# Side-chain requirements of an antibody interface with a STAS domain

A helical surface that sets small apolar side chains beside long, charged ones poses two chemical problems. A binder must cover the shallow hydrophobic patch, and it must offer polar partners to the arginines and lysine nearby. The target here, a STAS domain-containing protein from Rhodobacterales, presents such a surface to an antibody Fv.

Target sequence: MTEPLVLQPKLDLPAAAPLAEALRGRLDGDVVLDGSQVTQIGALCLQVLLSAATSLRSKGHAMSLTNLSDKVVEQLAQMGFSPETLAEGRG

Starting Fv: VH: EVQLVQSGAEVKKPGESLKISCKGSGYSFAFSAVGWVRQMPGKGLEWMGDILPFLEYITYSEKFKVQVTISADKSISTAYLQWSSLKASDTAMYYCARTFDGEGFSVYEGLDYWGQGTLVTVSS VL: DIVMTQTPLSLSVTPGQPASISCRSSQSLLDSDGDNRLHWYLQKPGQSPQLLIYKASNRYSGVPDRFSGSGSGTDFTLKISRVEAEDVGVYYCSQDLNGIITFGQGTKVEIK

The predicted pose of the binder on its target:
Amino acid sequence: MTEPLVLQPKLDLPAAAPLAEALRGRLDGDVVLDGSQVTQIGALCLQVLLSAATSLRSKGHAMSLTNLSDKVVEQLAQMGFSPETLAEGRG
Amino acid sequence: EVQLVQSGAEVKKPGESLKISCKGSGYSFAFSAVGWVRQMPGKGLEWMGDILPFLEYITYSEKFKVQVTISADKSISTAYLQWSSLKASDTAMYYCARTFDGEGFSVYEGLDYWGQGTLVTVSS
Amino acid sequence: DIVMTQTPLSLSVTPGQPASISCRSSQSLLDSDGDNRLHWYLQKPGQSPQLLIYKASNRYSGVPDRFSGSGSGTDFTLKISRVEAEDVGVYYCSQDLNGIITFGQGTKVEIK
Repeated sequence: MTEPLVLQPKLDLPAAAPLAEALRGRLDGDVVLDGSQVTQIGALCLQVLLSAATSLRSKGHAMSLTNLSDKVVEQLAQMGFSPETLAEGRG
Repeated sequence: EVQLVQSGAEVKKPGESLKISCKGSGYSFAFSAVGWVRQMPGKGLEWMGDILPFLEYITYSEKFKVQVTISADKSISTAYLQWSSLKASDTAMYYCARTFDGEGFSVYEGLDYWGQGTLVTVSS
Repeated sequence: DIVMTQTPLSLSVTPGQPASISCRSSQSLLDSDGDNRLHWYLQKPGQSPQLLIYKASNRYSGVPDRFSGSGSGTDFTLKISRVEAEDVGVYYCSQDLNGIITFGQGTKVEIK
């Protein structure tokens, strides 16, 4: 079973580089993201997640994004995404 | 306007190192994959690999995996192709090309913009 | 790697006549979204390749409508309804299924 990557609470501008680094080591297989601690997702981190999702899909791998709070799901919806469409790299 | 501008032609001897460049402009360089394609004289196209610059995620063709290094510097929107020790068989035209990003975030819908090519000649 | 085989490897066409190029893959190019991951390029003499058709049948922006692509799975065709002098060059099919790209051998198109 793939060990989930637990996302940091604030996925803001300073978090983008650490997030990219954490994802880089996992892009050769399926990725499970645990969003239970997430309180916000900024535009740059959203772009990092989309980039990872599309890369995984092009390689025949899947990404899943789980345990987001209703508030964060609402934030994504305002930016045009559901947790499912973000994880699929579909905007 | 999307552009990929490559470094100039190179004439080298076997055993020398080389790093050629591809500078992208007019699009989001950091989040679009940039690939390298070899064309030996009179031959067809061979994909060597690509890089997604922000993630620093590199994929190589199995044939080229140990022969070259692909890298990028997103701060100057530039991708690189690098040899540690050139061989005469490395004589070829080398193109960089970006992945067509289509509508939305679709990756790998073909290579829509290509650089002008860098001719590398390796002879003793 | 997925092997891409083009036929013919060379084609001489009278101006105004149709041309047809076949591309066969060693395995199906259908992805999980139902898209055929097959693309066509033209390399005119002395130029970089240019994208003509993506995902088997979609014309890239600015490509004339005399170019059309068809096929699915393992068998694909590029058609030029009326060949013009500017269409001379080498045509390549390629696949990018699973993120590894391979090209066919190329089909050289010349005017008689």

All structures and binding outcomes are computational estimates, and none has been measured. Numbering is sequential along each chain and follows no antibody scheme. Binder residues are marked VH or VL, and unmarked residues belong to the target.

## VH F105L + E109Y

With VH F105L + E109Y, the binder is predicted to bind more tightly than the starting design. In CDR-H3, VH Phe105 rests against Leu50, whereas the smaller leucine only grazes Gly91. VH position 109 makes no lasting target contact as either residue, but VH Leu52 newly meets Ser51. The benefit may therefore be indirect, through the seating of the loops. Both mutations are carried forward.

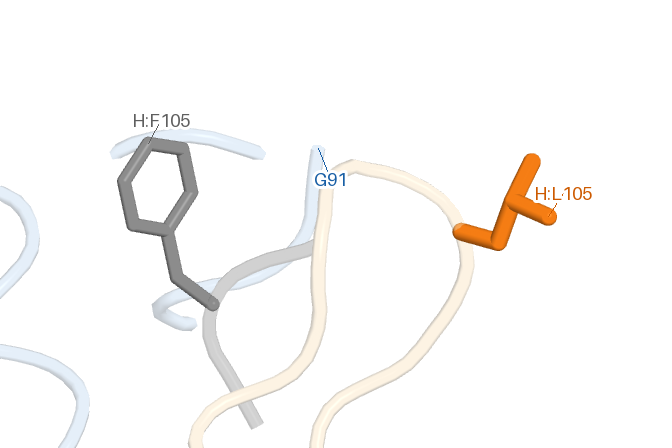
VH F105L near target Gly91, with the old binder overlaid on the new pose, the old side chain gray, the new one orange and the target blue. Each close-up shows one of several predicted models, with close polar atoms joined by dashes; some don't hold up in repeat predictions, and the text doesn't count them.

## VH F54L + Y57K

The candidate carrying VH F54L + Y57K is computed to bind far more weakly than the running best. In CDR-H2, VH Phe54 covers Ala16, Ala20 and Val48, while VH Tyr57 lies against Leu27 and Lys59 and hydrogen-bonds to Asp28. The mutant cannot be placed reliably. Leucine offers less apolar surface, and lysine would bring positive charge near Lys59, so either could contribute.

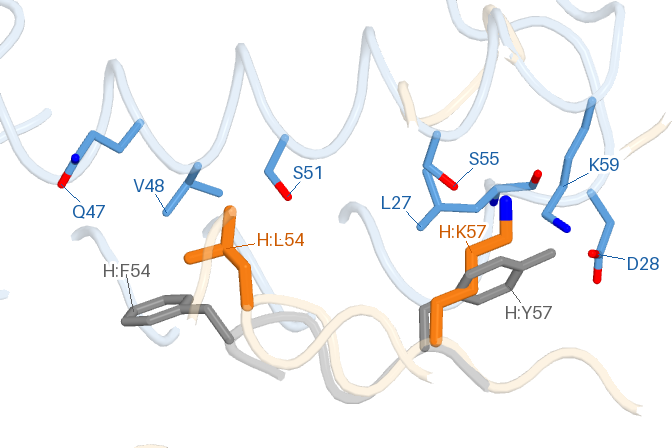
VH F54L + Y57K overlaid on the earlier pose, with target Leu27, Asp28, Val48 and Lys59.

## VH F31R + VL D33S

The VH F31R + VL D33S form is predicted to grip the target far less tightly. VH Phe31, in CDR-H1, sits among Leu44, Gln47, Val48 and Ser51, and VL Asp33, in CDR-L1, forms salt bridges with Arg57 and Arg90. No dependable complex emerges, plausibly because the pair puts charge on a largely apolar patch while removing it from a complementary one.

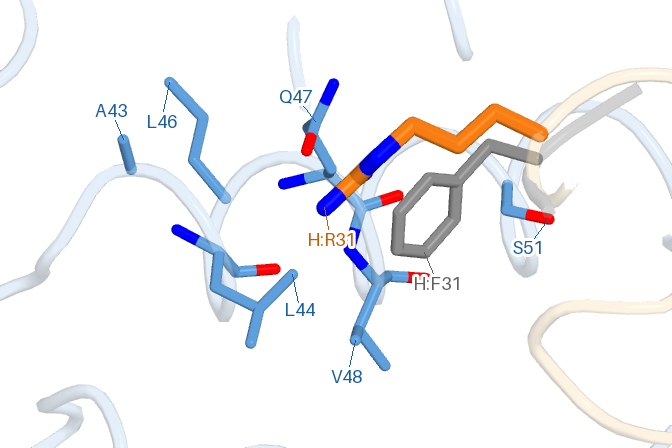
VH F31R overlaid on the earlier pose, with target Leu44, Gln47, Val48 and Ser51.

## VH S28P + Y109D

Should the binder carry VH S28P + Y109D, its affinity is expected to fall sharply. VH Ser28 only brushes Gln47 and VH Tyr109 has no stable target partner, so direct contacts do not explain the loss. The mutant's placement is uncertain, and proline or the added charge may disturb loop conformation.

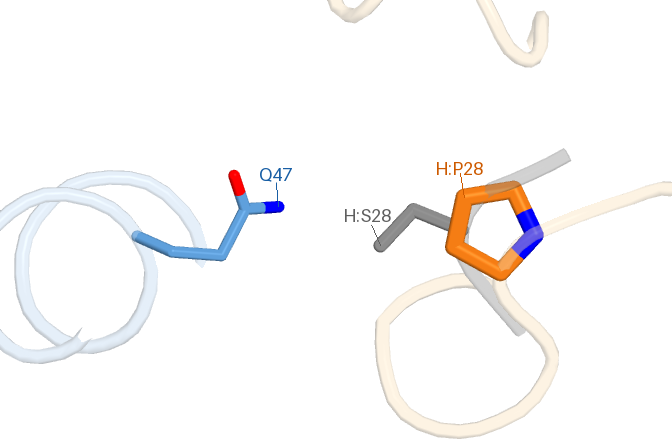
VH S28P beside target Gln47.

## VH E56D + VL D96R

With VH E56D + VL D96R, modelled binding is much weaker. VH Glu56 lies along Arg24 and forms a salt bridge with it, while VL Asp96, in CDR-L3, scarcely reaches Ser58. The new contacts cannot be assigned. Aspartate may be too short to preserve the bridge, and arginine may be unwelcome near an already basic surface.

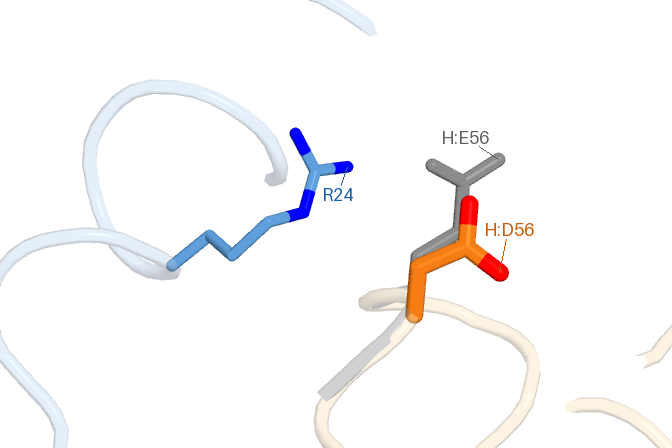
VH E56D overlaid on the earlier pose, with target Arg24.

## VH F31N + VL G99Y

On evaluation, VH F31N + VL G99Y is predicted to bind far more weakly than the running best, with no settled orientation. Asparagine is probably too small and polar to replace VH Phe31 against Leu44 and Val48. VL Gly99 shares a backbone hydrogen bond with Ser58, a close approach that tyrosine could obstruct.

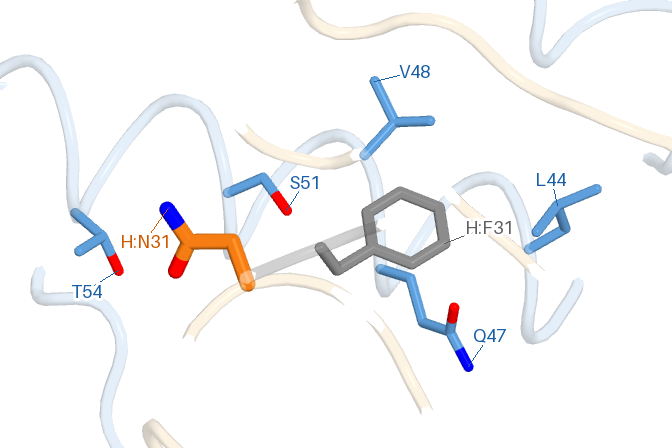
VH F31N among target Leu44, Gln47, Val48 and Ser51.

## VH L55F + VL G99D

The VH L55F + VL G99D form has a far looser computed grip. VH Leu55 fits against Ala20, Ser51 and Ala52, and its backbone hydrogen-bonds to Arg24. Phenylalanine may crowd this space, and aspartate may disrupt the backbone bond between VL Gly99 and Ser58, although the modelled complex is too uncertain to show either effect.

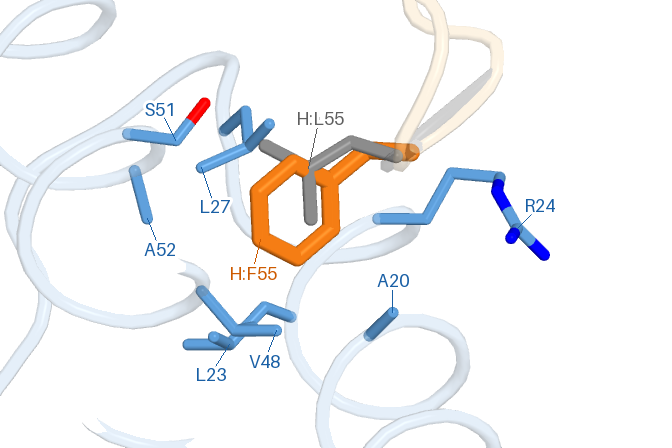
VH L55F overlaid on the earlier pose, with target Ala20, Arg24, Ser51 and Ala52.

## VH L52Y + VL G99H

Should the binder carry VH L52Y + VL G99H, its predicted affinity drops steeply. VH Leu52 ordinarily touches Ser51, and VL Gly99 pairs with the backbone of Ser58. Both replacements introduce rings close to the target helix, so crowding may be why no credible binding mode is found.

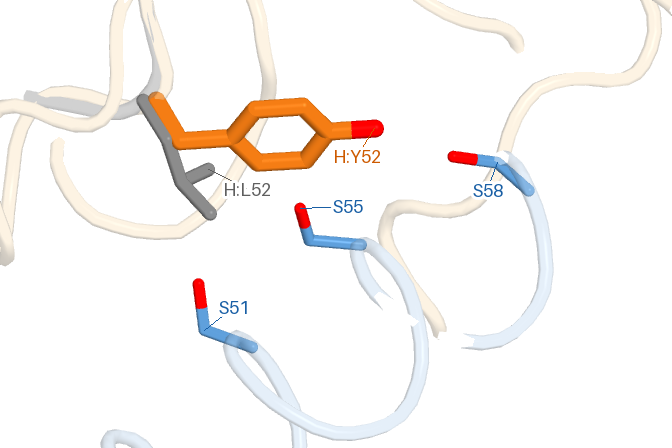
VH L52Y overlaid on the earlier pose, with target Ser51, Ser55 and Ser58.

## VH L55Q + VL G99T

With VH L55Q + VL G99T, the binder is expected to bind far less tightly, and its position is unresolved. Glutamine would put a polar amide where VH Leu55 meets Ala20 and Ala52, while branched threonine restricts the backbone facing Ser58. Every replacement of VL Gly99 so far accompanies a large loss, but always alongside a VH mutation.

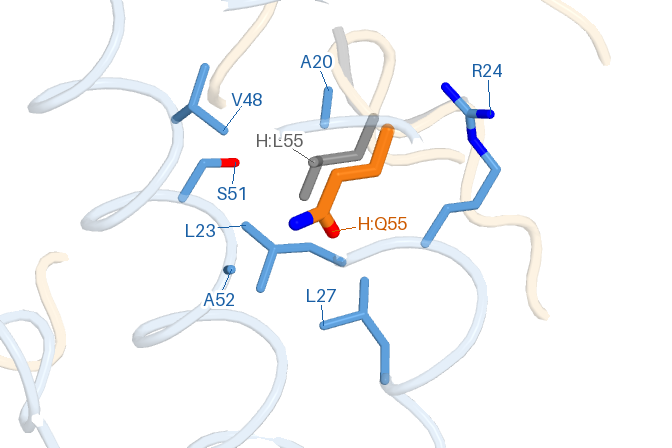
VH L55Q overlaid on the earlier pose, with target Ala20, Arg24, Ser51 and Ala52.

## VH L52K + F54P

The candidate with VH L52K + F54P is computed to bind much more weakly than the running best, and yields no trustworthy complex. Lysine brings charge to the contact with Ser51. Proline removes the aromatic cover over Ala16, Ala20 and Val48, and may also distort CDR-H2.

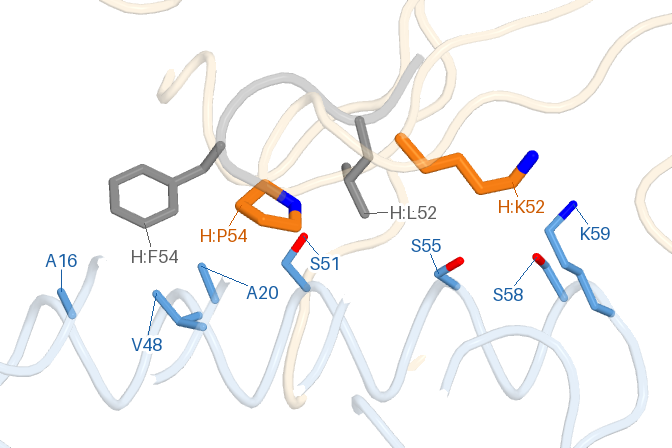
VH L52K + F54P overlaid on the earlier pose, with target Ala16, Ala20, Val48 and Ser51.

## VH F54L + L105Y

The VH F54L + L105Y form is predicted to grip less tightly. VH Leu54 keeps Val48 and gains a backbone hydrogen bond to Arg24, but gives up Ala16 and Ala20. VH Tyr105 reaches Gln47 and Leu50, where leucine only skims Gly91.

Elsewhere, VH Phe31 and VH Leu52 leave Ser51, VH Leu55 loses its bond to Arg24, and VH Lys74 approaches that like-charged arginine. These costs seem to outweigh the gains, which include VH Tyr57 meeting Ser55. The milder loss than with VH F54L + Y57K suggests that VH Lys57 does harm there, or that VH Tyr105 partly compensates here.

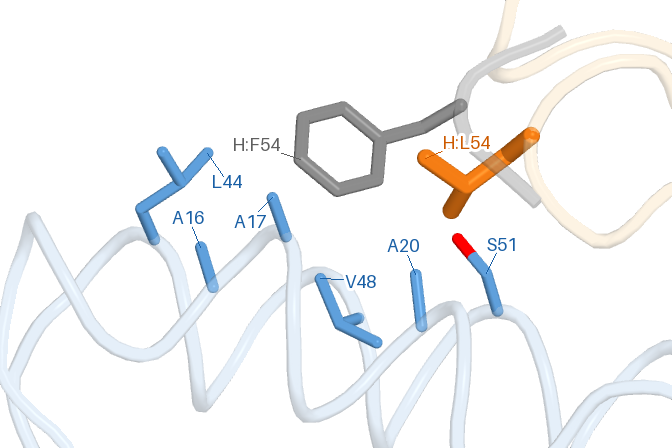
VH F54L with target Ala16, Ala20, Leu44 and Val48.

## VH T99F + D101N

Should the binder carry VH T99F + D101N, its affinity is expected to rise. Neither original CDR-H3 residue holds a target contact. VH Phe99 makes none either, and VH Asn101 just reaches Thr54. Further along the loop, however, VH Val107 gains packing against Ser58 and VH Tyr108 a backbone hydrogen bond to it, while VL Asp33 loses its bridge to Arg90. A better-seated loop is a reasonable inference, and both mutations join the running best.

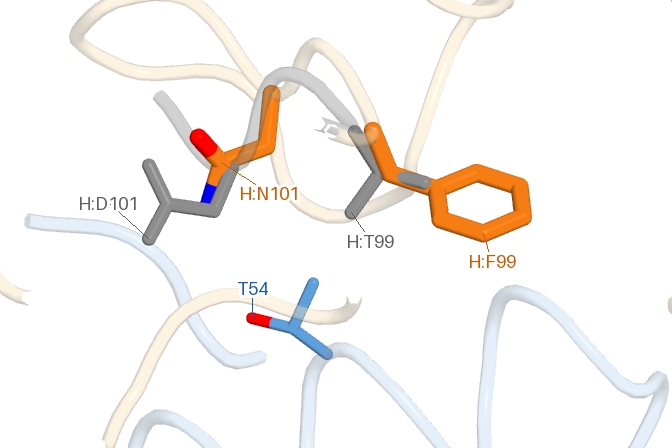
VH T99F + D101N with target Thr54.

## VH L55T + VL D96Y

With VH L55T + VL D96Y, predicted binding is far weaker. VH Leu55 now contacts Leu27 and Ala52 and bonds to Arg24 through its backbone, but threonine keeps none of this. VL Tyr96 likewise loses the aspartate's faint contact with Ser58. The binder shifts, separating VH Phe31 from Ser51 and VH Val107 from Ser58, which is consistent with the leucine helping to position the interface.

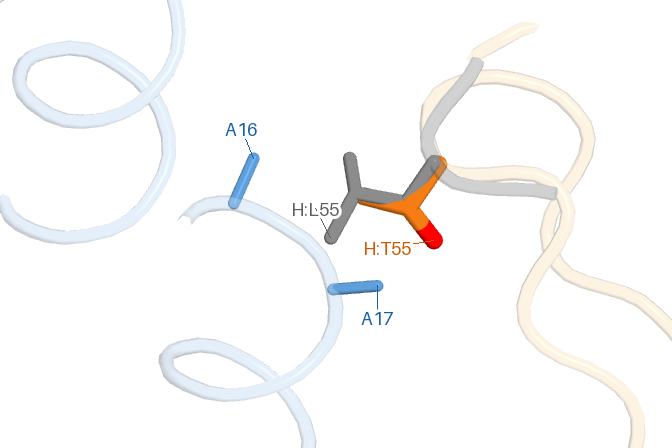
VH L55T with target Ala16 and Ala17, the old binder overlaid on the new pose.

## VH L52I + S106G

On evaluation, VH L52I + S106G is predicted to bind more strongly than the running best. Isoleucine exchanges leucine's packing against Ser51 for glancing contacts with Ser51 and Ser55. Glycine gives up the serine's hydrogen bond to Arg57 and lies lightly along Ala53, Thr54, Arg57 and Glu88 to Arg90.

Arg57 now bonds to the backbone of VH Leu105, and VH Tyr57 regains its bond to Asp28, although VH Asp50 loses a salt bridge to Lys59. Glycine may let CDR-H3 settle more closely, but its effect cannot be separated from that of isoleucine. Both mutations are retained.

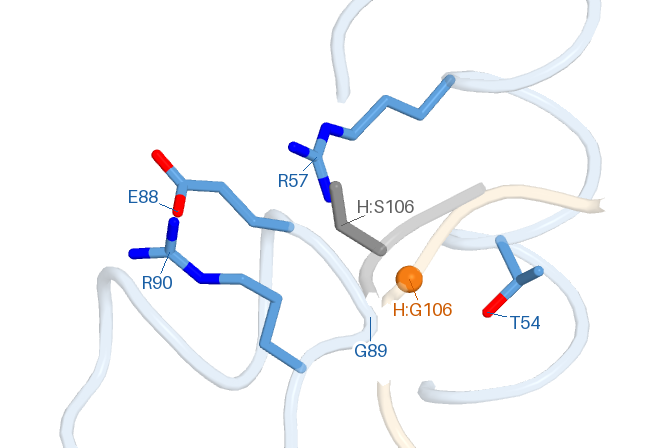
VH S106G with target Thr54, Arg57, Glu88, Gly89 and Arg90.

## VH Y108A + VL R37K

The VH Y108A + VL R37K form has a much weaker modelled grip. VH Tyr108 spans Thr54 and Ser58 and hydrogen-bonds to the latter through its backbone, whereas alanine sustains no contact. VL Arg37 brushes Arg57 and Ser58, and lysine only Ser58. VH Leu105 also loses its bond to Arg57, VH Phe31 leaves Ser51 and VH Phe54 leaves Ala17, suggesting a general loosening.

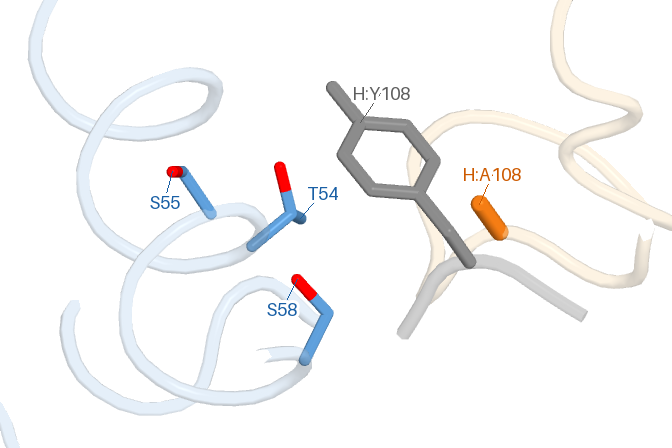
VH Y108A with target Thr54, Ser55 and Ser58.

## VH F31Y + Y57F

Should the binder carry VH F31Y + Y57F, its computed affinity falls greatly. VH Tyr31 keeps Leu44, Gln47 and Val48, but packing against Ser51 gives way to a backbone hydrogen bond. VH Phe57 still lies against Leu27 and Lys59, yet loses the hydrogen bonds to Asp28 and the Leu27 backbone. The missing hydroxyl is a plausible cause, though the one added at VH position 31 may also be costly to bury.

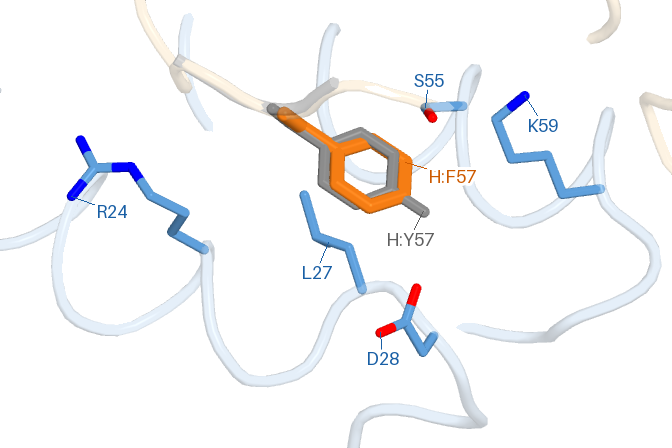
VH Y57F with target Leu27, Asp28 and Lys59.

## The resulting interface

The best design overall carries VH L52I + T99F + D101N + F105L + S106G + E109Y. It is predicted to bind far better than the start, through a confidently modelled interface.

Final Fv: VH: EVQLVQSGAEVKKPGESLKISCKGSGYSFAFSAVGWVRQMPGKGLEWMGDIIPFLEYITYSEKFKVQVTISADKSISTAYLQWSSLKASDTAMYYCARFFNGEGLGVYYGLDYWGQGTLVTVSS VL: DIVMTQTPLSLSVTPGQPASISCRSSQSLLDSDGDNRLHWYLQKPGQSPQLLIYKASNRYSGVPDRFSGSGSGTDFTLKISRVEAEDVGVYYCSQDLNGIITFGQGTKVEIK

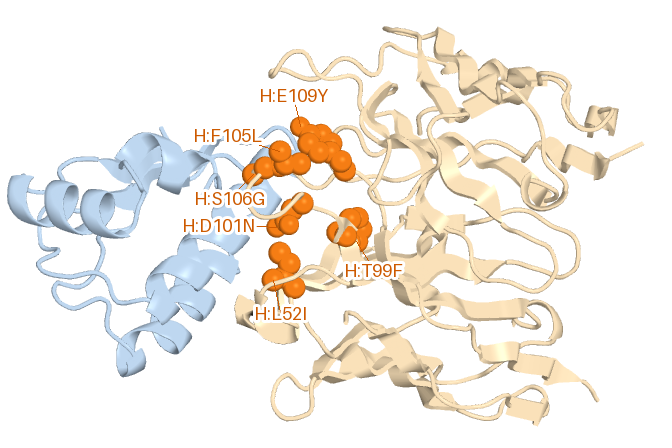
The whole final complex, with the target pale blue, the binder pale orange and side chains that differ from the start as orange spheres.

Because the mutations come in pairs, preferences at single positions remain inferences. On the apolar patch, the predictions favor phenylalanine at VH positions 31 and 54, over Leu44 and Val48, and leucine at VH position 55, against Ala20 and Ala52. At the charged edge, they favor VH Glu56 opposite Arg24, VL Asp33 opposite Arg57, and VH Tyr57, whose ring and hydroxyl engage Leu27, Asp28 and Lys59. VH Thr59 gives Lys59 a hydrogen-bonding partner.

Around Arg57 and Ser58, the favored arrangement combines packing from VH Val107 and VH Tyr108 with glycines at VH position 106 and VL position 99, where backbone hydrogen bonds hold the loops close. The predictions argue against charged or small polar residues on the hydrophobic patch, added positive charge near the basic edge, bulk at VL position 99, and removal of the contacting aromatic rings.